# Editing a nanobody against a ubiquinol-cytochrome c reductase iron-sulfur subunit

The target is the ubiquinol-cytochrome c reductase iron-sulfur subunit from Flavobacteriaceae.

Target sequence: MLRVSKGEFQQVKGEKQIERDFVVIQSHSMRYPIGIFKTQNSDYLASLMQCTHRGCELNIGGGIFNCPCHGSEFDPSGRVLEGLAEENLKSFEITADNENIYVHVS

Starting nanobody, numbered sequentially along the chain: EVQLQESGGGLVQAGGSLRLSCAASGSTSRFAYSGWYRQAPGKQREVVAVIIEGGRTIYVDSVKGRFTISRDNAKNTVYLQMNSLKPEDTAVYYCNVKFEDGKVPREWGKGTLVTVSS

The predicted pose of the binder on its target:
Amino acid sequence: MLRVSKGEFQQVKGEKQIERDFVVIQSHSMRYPIGIFKTQNSDYLASLMQCTHRGCELNIGGGIFNCPCHGSEFDPSGRVLEGLAEENLKSFEITADNENIYVHVS
Amino acid sequence: EVQLQESGGGLVQAGGSLRLSCAASGSTSRFAYSGWYRQAPGKQREVVAVIIEGGRTIYVDSVKGRFTISRDNAKNTVYLQMNSLKPEDTAVYYCNVKFEDGKVPREWGKGTLVTVSS
């Protein structure tokens, strides 16, 4: 279980405190990072950033997951949008308290 | 063949409002993913707001509290209500959709220009 501070979604931009809509978490125990999107309803969506086509590491850009190898794309819930991948990303259950979220990787 | 038609762009003074619409034709399937992106001159296209599985929404920080994305599944239409517009919102706005029928490719609209004057 990975503990992630809710503060990871906060940043200071000039004189404003703003809330970004995603974070990328790299655990020492995992080969691929986990991408976590925060929705408007304060839900969290955690996906393994491993492309389901051929296992390339994904990146987040344009509000989606992008595969640099063959152009597969996945929405913030990990659903396939485009490209050669035919399966959604591996997703993880999330629980939360007032200060942290917990990604259940097992 | 699926086609997307954006409408509702135009010239507006800072502080004003616009409502963008994006209607899909050529498919009987509902949206699995729908969203609005924008591209300002000389800049990369960026996400503005999306609706994903379960009706959940995600907004880029710069529009939170000002823009609202919504959809009407009976009309296969996605909307973007833009309030409190700022000059930095000036861009071509594109809708993008993926239908629940996974055989239909993800589609992009042609874009609608929004210009916000100070």

All structures and outcomes described here are computed predictions, and none has been checked by experiment.

## Thr57Ile + Val104Pro + Pro105Lys

Thr57Ile + Val104Pro + Pro105Lys comes out ahead of the starting design in the prediction. In CDR2, Ile57 keeps the main-chain hydrogen bond to target Gln40 and adds packing against it. In CDR3, positions 104 and 105 previously had no lasting contact. Now Pro104 and Lys105 make backbone hydrogen bonds with target Gly83 and Leu81, respectively, and Lys105 rests against target Glu82. Removing proline at 105 frees a backbone NH, which may permit this pairing, although no edit is tested alone.

Elsewhere, binder Glu53 gains a salt bridge to target Arg79 as binder Ala32 loses touch with it, and binder Lys98 bonds to the backbone of target Val80. All three edits are carried forward, making this candidate the baseline, the best design so far.

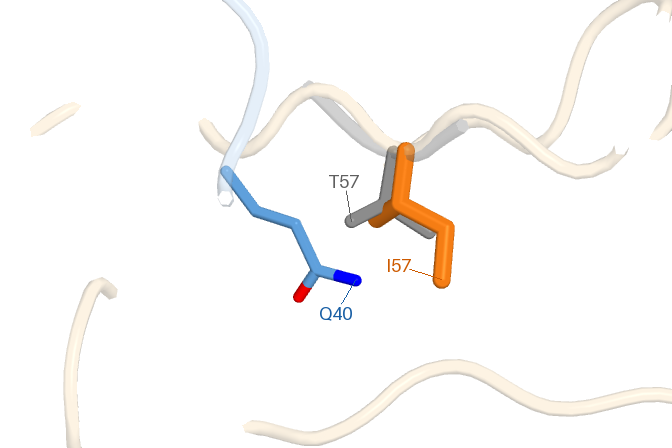
Thr57Ile beside target Gln40, with the old side chain in gray, the new one in orange and the target in blue. Only one of the repeated predictions is pictured each time, with dashes for its possible hydrogen bonds; the description keeps to bonds found in a majority of the models.

## Ile52Gln

Ile52Gln comes out far behind the baseline in the prediction. Ile52, in CDR2, lies against target Asp75 and Pro76, whereas the glutamine candidate cannot be placed reliably on the target. A flexible polar amide is probably a poor substitute for a compact hydrocarbon next to the proline ring.

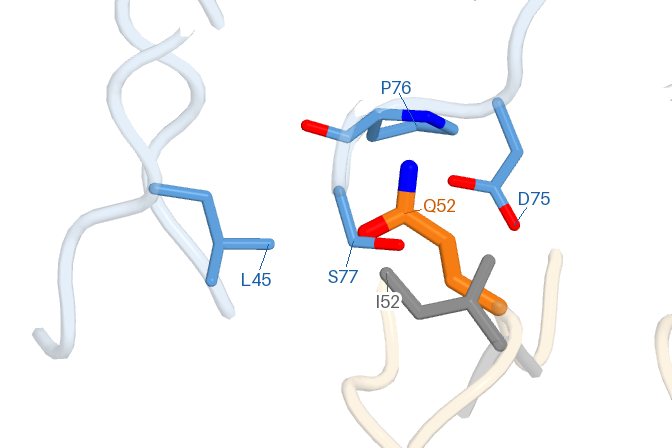
Ile52Gln laid onto the baseline pose, near target Leu45, Asp75, Pro76 and Ser77.

## Tyr33Asn + Lys105Arg + Arg106Met

The prediction puts Tyr33Asn + Lys105Arg + Arg106Met far behind. Tyr33 in CDR1 covers target Ile64, Asp75 and Leu81, while the smaller Asn33 meets target Arg79 instead. Arg105 loses the lysine's hold on target Leu81 and Glu82. Met106 touches target Arg79 and Leu81 but cannot replace the arginine's salt bridge to target Glu73. Framework Arg45 takes up that bridge as the binder shifts. The setback cannot be assigned to any one edit.

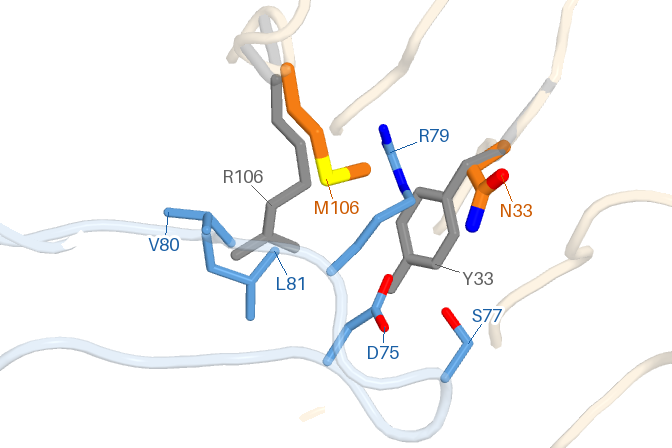
Tyr33Asn + Arg106Met near target Asp75, Arg79 and Leu81, with the old binder laid onto the new pose.

## Glu100Gln

Glu100Gln comes out about level with the baseline and is not kept. Neither side chain at this CDR3 position engages the target consistently, which may be why removing the charge matters little. Binder Lys98 loses its hydrogen bond to target Val80 at no evident cost.

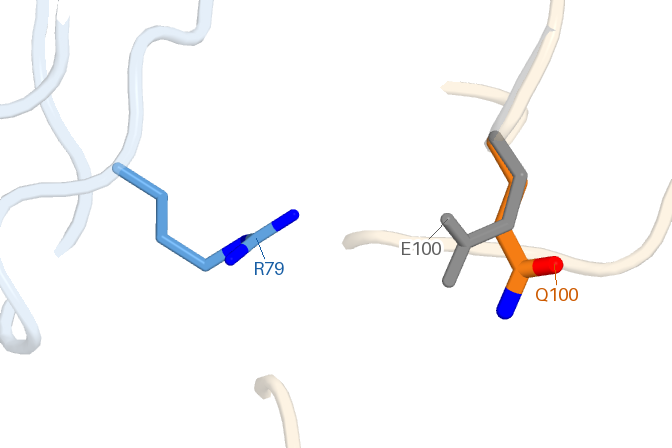
Glu100Gln with target Arg79.

## Tyr33Arg

With Tyr33Arg, the candidate falls far behind in the prediction. The tyrosine's contacts with target Ile64, Asp75 and Leu81 give way to a complex with no dependable arrangement. Arginine could in principle pair with the aspartate, but the aliphatic residues in this patch seem better served by an aromatic ring.

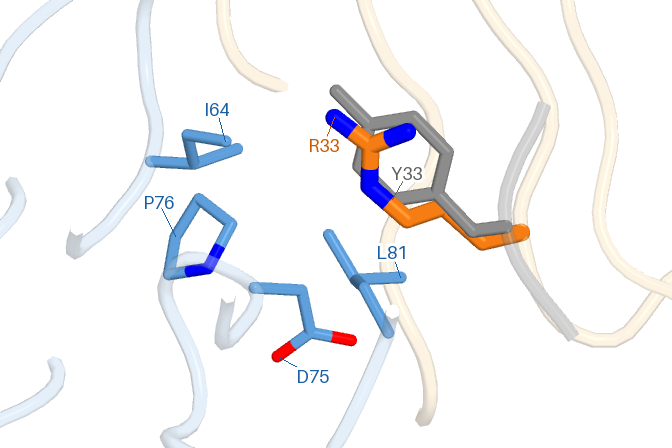
Tyr33Arg laid onto the baseline pose, among target Ile64, Asp75, Pro76 and Leu81.

## Arg106Gly

Arg106Gly comes out behind. Arg106 forms a salt bridge with target Glu73, leans on target Leu81 and hydrogen-bonds through its backbone to target Glu82. Glycine only grazes target Arg79 and Leu81. The binder also moves, with its Tyr37 replacing its Tyr33 against target Leu81, which suggests that the arginine helps set the orientation.

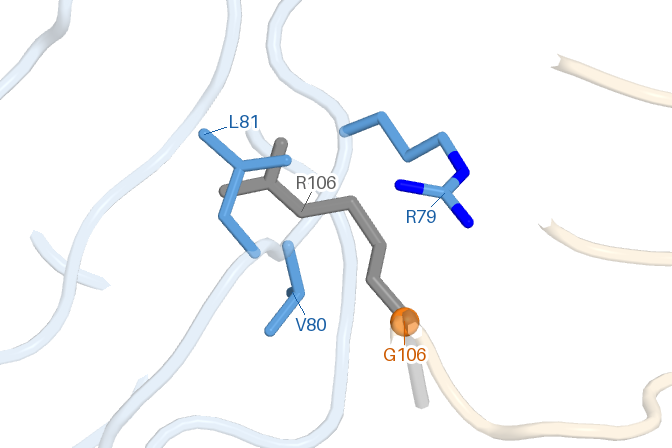
Arg106Gly near target Arg79, Val80 and Leu81, with the old binder laid onto the new pose.

## Pro104Met

Pro104Met ends up behind the baseline in the prediction. The backbone bond to target Gly83 is replaced by glancing contacts along the surrounding target loop, and neighbouring binder Lys105 loses its bond to target Leu81. Framework contacts suffer too: binder Tyr37 releases target Gly62, and binder Lys64 releases target Glu19. Methionine may disturb the way CDR3 sits on the target.

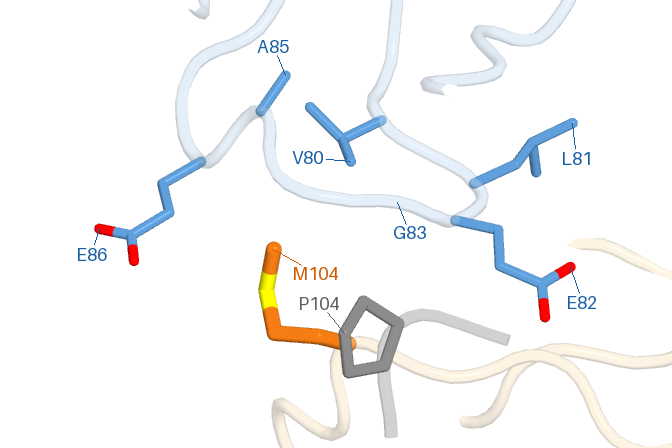
Pro104Met beside target Val80, Leu81, Glu82, Gly83, Ala85 and Glu86.

## Pro104Ile

Pro104Ile comes out far behind. Isoleucine loses the bond to target Gly83 and finds no lasting contact of its own. The backbone bonds from binder Lys105 and Arg106 to target Leu81 and Glu82 also disappear. A bulky, β-branched residue may be hard to fit into the loop shape that supports this pairing.

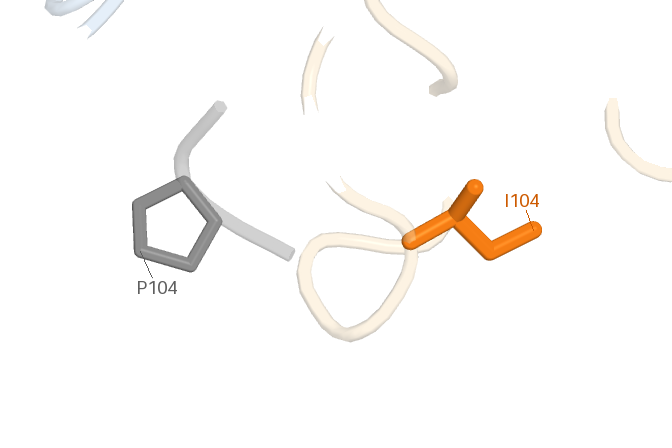
Pro104Ile with the old binder laid onto the new pose and no target residue near enough to be drawn.

## Ile52Tyr

The prediction places Ile52Tyr far behind. Where isoleucine sits against target Asp75 and Pro76, tyrosine leaves the binder's placement uncertain. There are no reliable new contacts to interpret, but this result and that of Ile52Gln suggest a site ill suited to longer, more polar side chains.

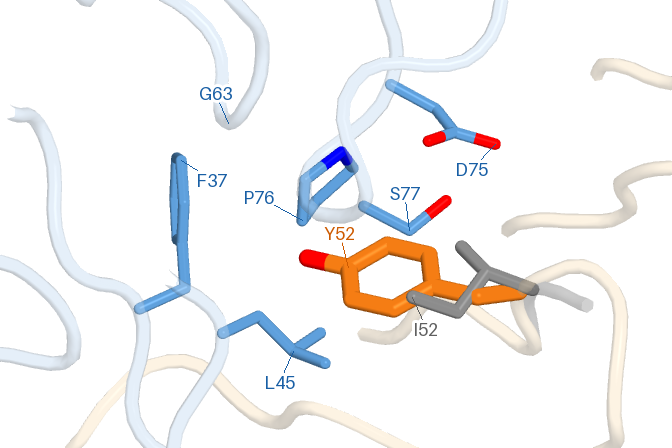
Ile52Tyr laid onto the baseline pose, near target Phe37, Leu45, Asp75 and Pro76.

## Lys105Gly

Lys105Gly falls behind the baseline. Lysine pairs with the main chain of target Leu81 and lies along target Glu82, while glycine merely brushes them. Binder Pro104 also loses its bond to target Gly83. Glycine has the backbone groups needed for pairing, so added flexibility or lost side-chain packing is the likelier cause.

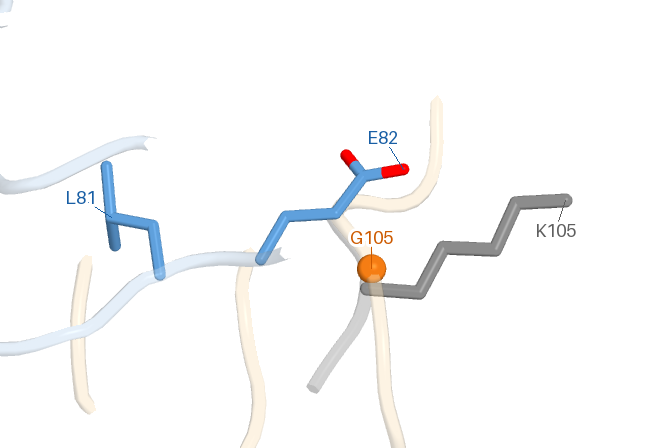
Lys105Gly beside target Leu81 and Glu82.

## Ile52Thr + Ile57Thr + Lys98Gly

Together, Ile52Thr + Ile57Thr + Lys98Gly come out behind in the prediction. Thr52 meets target Ser77 in place of Asp75 and Pro76. Thr57 retains the backbone bond to target Gln40 without the packing, and Gly98 in CDR3 gives up the lysine's contacts with target Val80 and Leu81. The binder shifts as well. Every edit shrinks a side chain at the interface, and their effects cannot be separated.

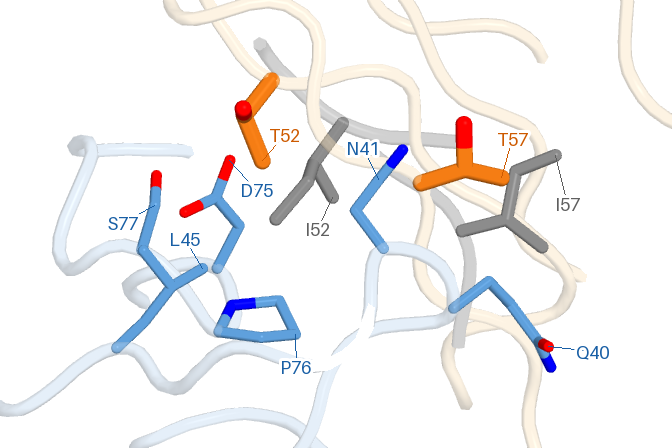
Ile52Thr + Ile57Thr with target Gln40, Asp75, Pro76 and Ser77.

## Ile58Pro

Ile58Pro lands far behind. Ile58 in CDR2 nestles among target Asp21, Phe37, Thr39 and Pro76, whereas proline makes only faint contact with target Gln40. Proline probably cannot fill this partly hydrophobic site, and its ring may distort the backbone beside binder Ile57.

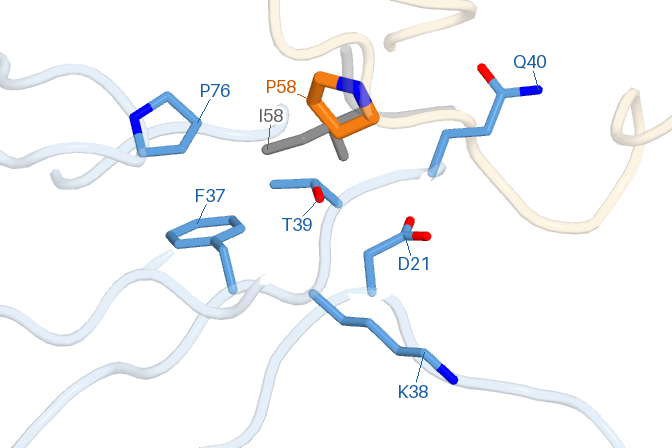
Ile58Pro with target Asp21, Phe37, Thr39, Gln40 and Pro76.

## Arg106Lys

Arg106Lys comes out far behind in the prediction. Lysine preserves the salt bridge to target Glu73 but loses the packing against target Leu81 and the backbone bond to target Glu82. Positive charge alone thus seems insufficient, and arginine's reach and flat guanidinium group may matter. The contacts do not explain why lysine fares worse than glycine.

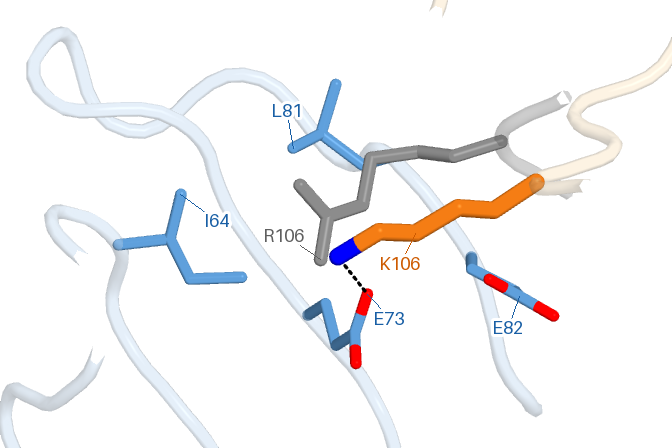
Arg106Lys with target Ile64, Glu73, Leu81 and Glu82.

## Ile58Phe

The Ile58Phe candidate finishes behind the baseline. The ring still reaches target Asp21, Phe37 and Pro76, but no longer Thr39. The binder shifts, and its framework residues Tyr37 and Val47 leave target Gly62. The larger side chain appears to fit only at the expense of contacts elsewhere.

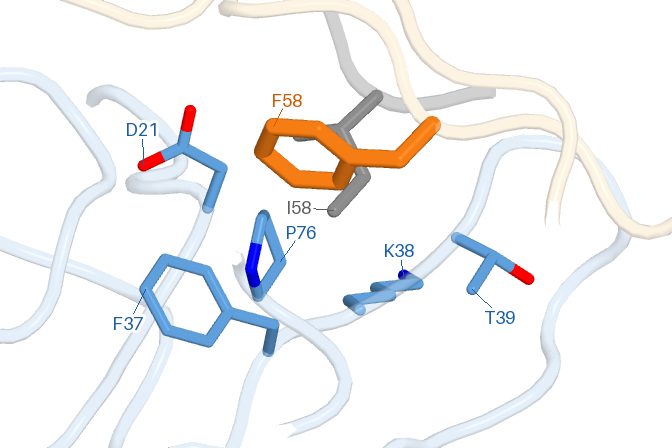
Ile58Phe among target Asp21, Phe37, Thr39 and Pro76.

## Glu53Val + Ile58Leu + Pro104Thr

In the prediction, Glu53Val + Ile58Leu + Pro104Thr comes out far behind. Val53 in CDR2 still touches target Arg79 but cannot form the salt bridge. Leu58 keeps target Phe37, Thr39 and Pro76 while losing Asp21. Thr104 has no stable partner, and binder Lys105 and Arg106 lose their backbone bonds to the target. This echoes Pro104Ile, another β-branched replacement, although any of the three edits may contribute.

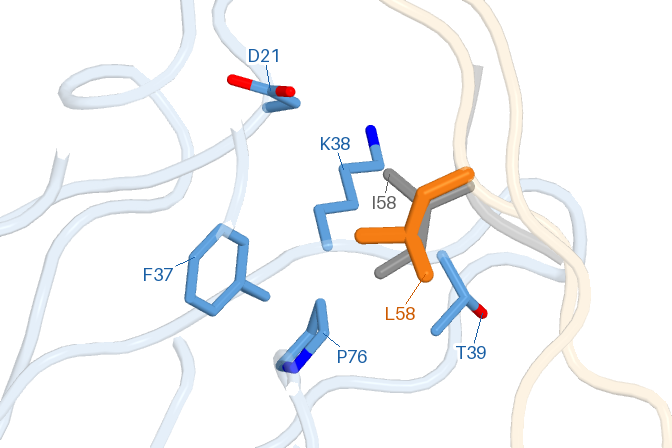
Ile58Leu among target Asp21, Phe37, Thr39 and Pro76.

## Ile52Leu + Tyr59Phe + Pro104Leu

Ile52Leu + Tyr59Phe + Pro104Leu comes out behind. In CDR2, Leu52 retains contact with target Asp75 and Pro76, as Phe59 does with target Gln40. Leu104 loses the bond to target Gly83 and disengages. New salt bridges, from binder Arg56 to target Asp43 and binder Arg106 to target Glu82, accompany the loss of the one between binder Lys64 and target Glu19. Position 104 is a plausible cause, given the methionine and isoleucine results, but it is not isolated here.

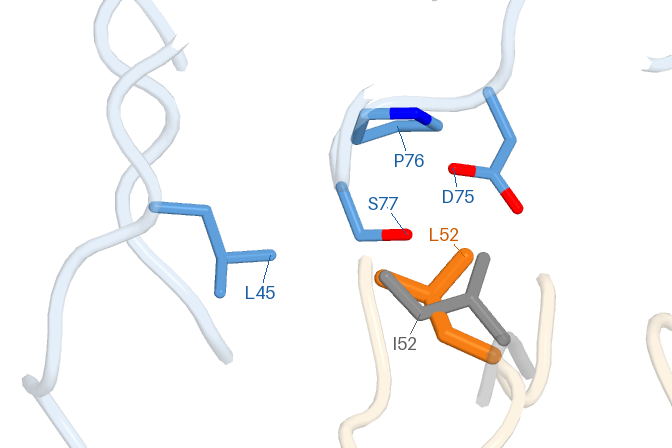
Ile52Leu with target Leu45, Asp75, Pro76 and Ser77.

## Lys98Ala

Lys98Ala comes out ahead in the prediction and joins the baseline. Lysine bonds to the backbone of target Val80 and presses on target Leu81, while alanine only skims the leucine. Binder Pro104 now settles against these same residues, giving up its bond to target Gly83, and binder Ala32 returns to target Arg79. The shorter side chain may make room for proline to cover this hydrophobic surface. The earlier candidate with glycine here fell behind, but it carried other edits, and glycine also loosens the backbone.

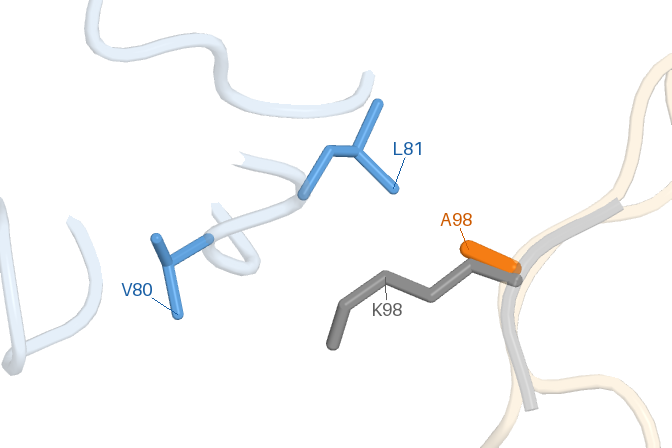
Lys98Ala beside target Val80 and Leu81.

## Pro104Asn

Pro104Asn is about level with the new baseline, so proline stays. Asparagine exchanges the packing against target Val80 and Leu81 for a hydrogen bond to the backbone of target Ala85. A small residue that favors turns may suit this loop better than bulky hydrophobic ones do, although those were tried before Lys98Ala.

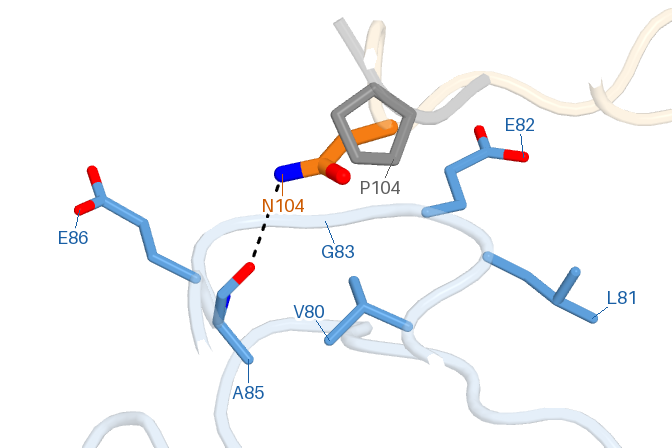
Pro104Asn near target Val80, Leu81, Gly83 and Ala85.

## Tyr59Thr

The prediction puts Tyr59Thr ahead, and the edit is carried forward. Tyrosine rests against target Gln40, whereas threonine scarcely reaches it. No new contact accounts for the gain. Threonine's preference for extended backbones might steady the adjoining binder residues Ile57 and Ile58, but this is conjecture.

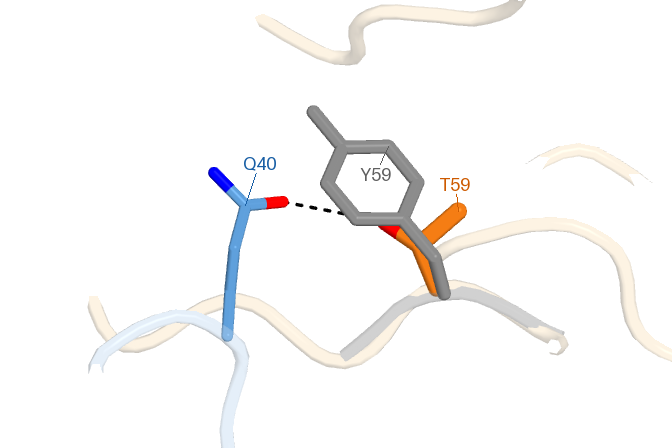
Tyr59Thr beside target Gln40.

## Thr57Ile + Tyr59Thr + Lys98Ala + Val104Pro + Pro105Lys

The best design overall combines these five edits. It comes out far ahead of the starting nanobody in the prediction, and its interface is modelled with confidence.

Final sequence: EVQLQESGGGLVQAGGSLRLSCAASGSTSRFAYSGWYRQAPGKQREVVAVIIEGGRIITVDSVKGRFTISRDNAKNTVYLQMNSLKPEDTAVYYCNVAFEDGKPKREWGKGTLVTVSS

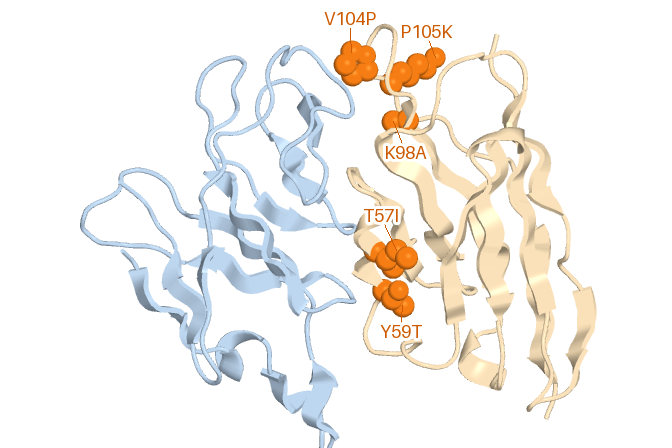
The whole final complex, with the target in pale blue, the binder in pale orange and the side chains that differ from the start as orange spheres.

## What the predictions favor against this target

In CDR2, the predictions favor compact aliphatic side chains: Ile52 against target Asp75 and Pro76, and Ile58 against target Asp21, Phe37, Thr39 and Pro76. Threonine is preferred to tyrosine at 59. Ile57 on target Gln40 and Glu53 opposite target Arg79 also belong to the favored interface, though neither is tested alone. In CDR1, the aromatic Tyr33 suits the patch formed by target Ile64, Asp75 and Leu81. The framework supports these loops, with Tyr37 and Val47 at target Gly62 and Lys64 at target Glu19.

CDR3 fares best when it follows the target loop from Val80 to Glu82. The favored arrangement has a small alanine at 98, proline or asparagine at 104, and a lysine at 105 whose backbone pairs with target Leu81. Arginine at 106 combines a salt bridge to target Glu73 with packing against that loop.

The predictions argue against glutamine or tyrosine at binder position 52, proline or phenylalanine at 58, arginine at 33, bulky hydrophobic residues at 104, and glycine at 105 or 106. Even lysine at 106 is disfavored, so matching this target appears to depend on side-chain shape as well as charge.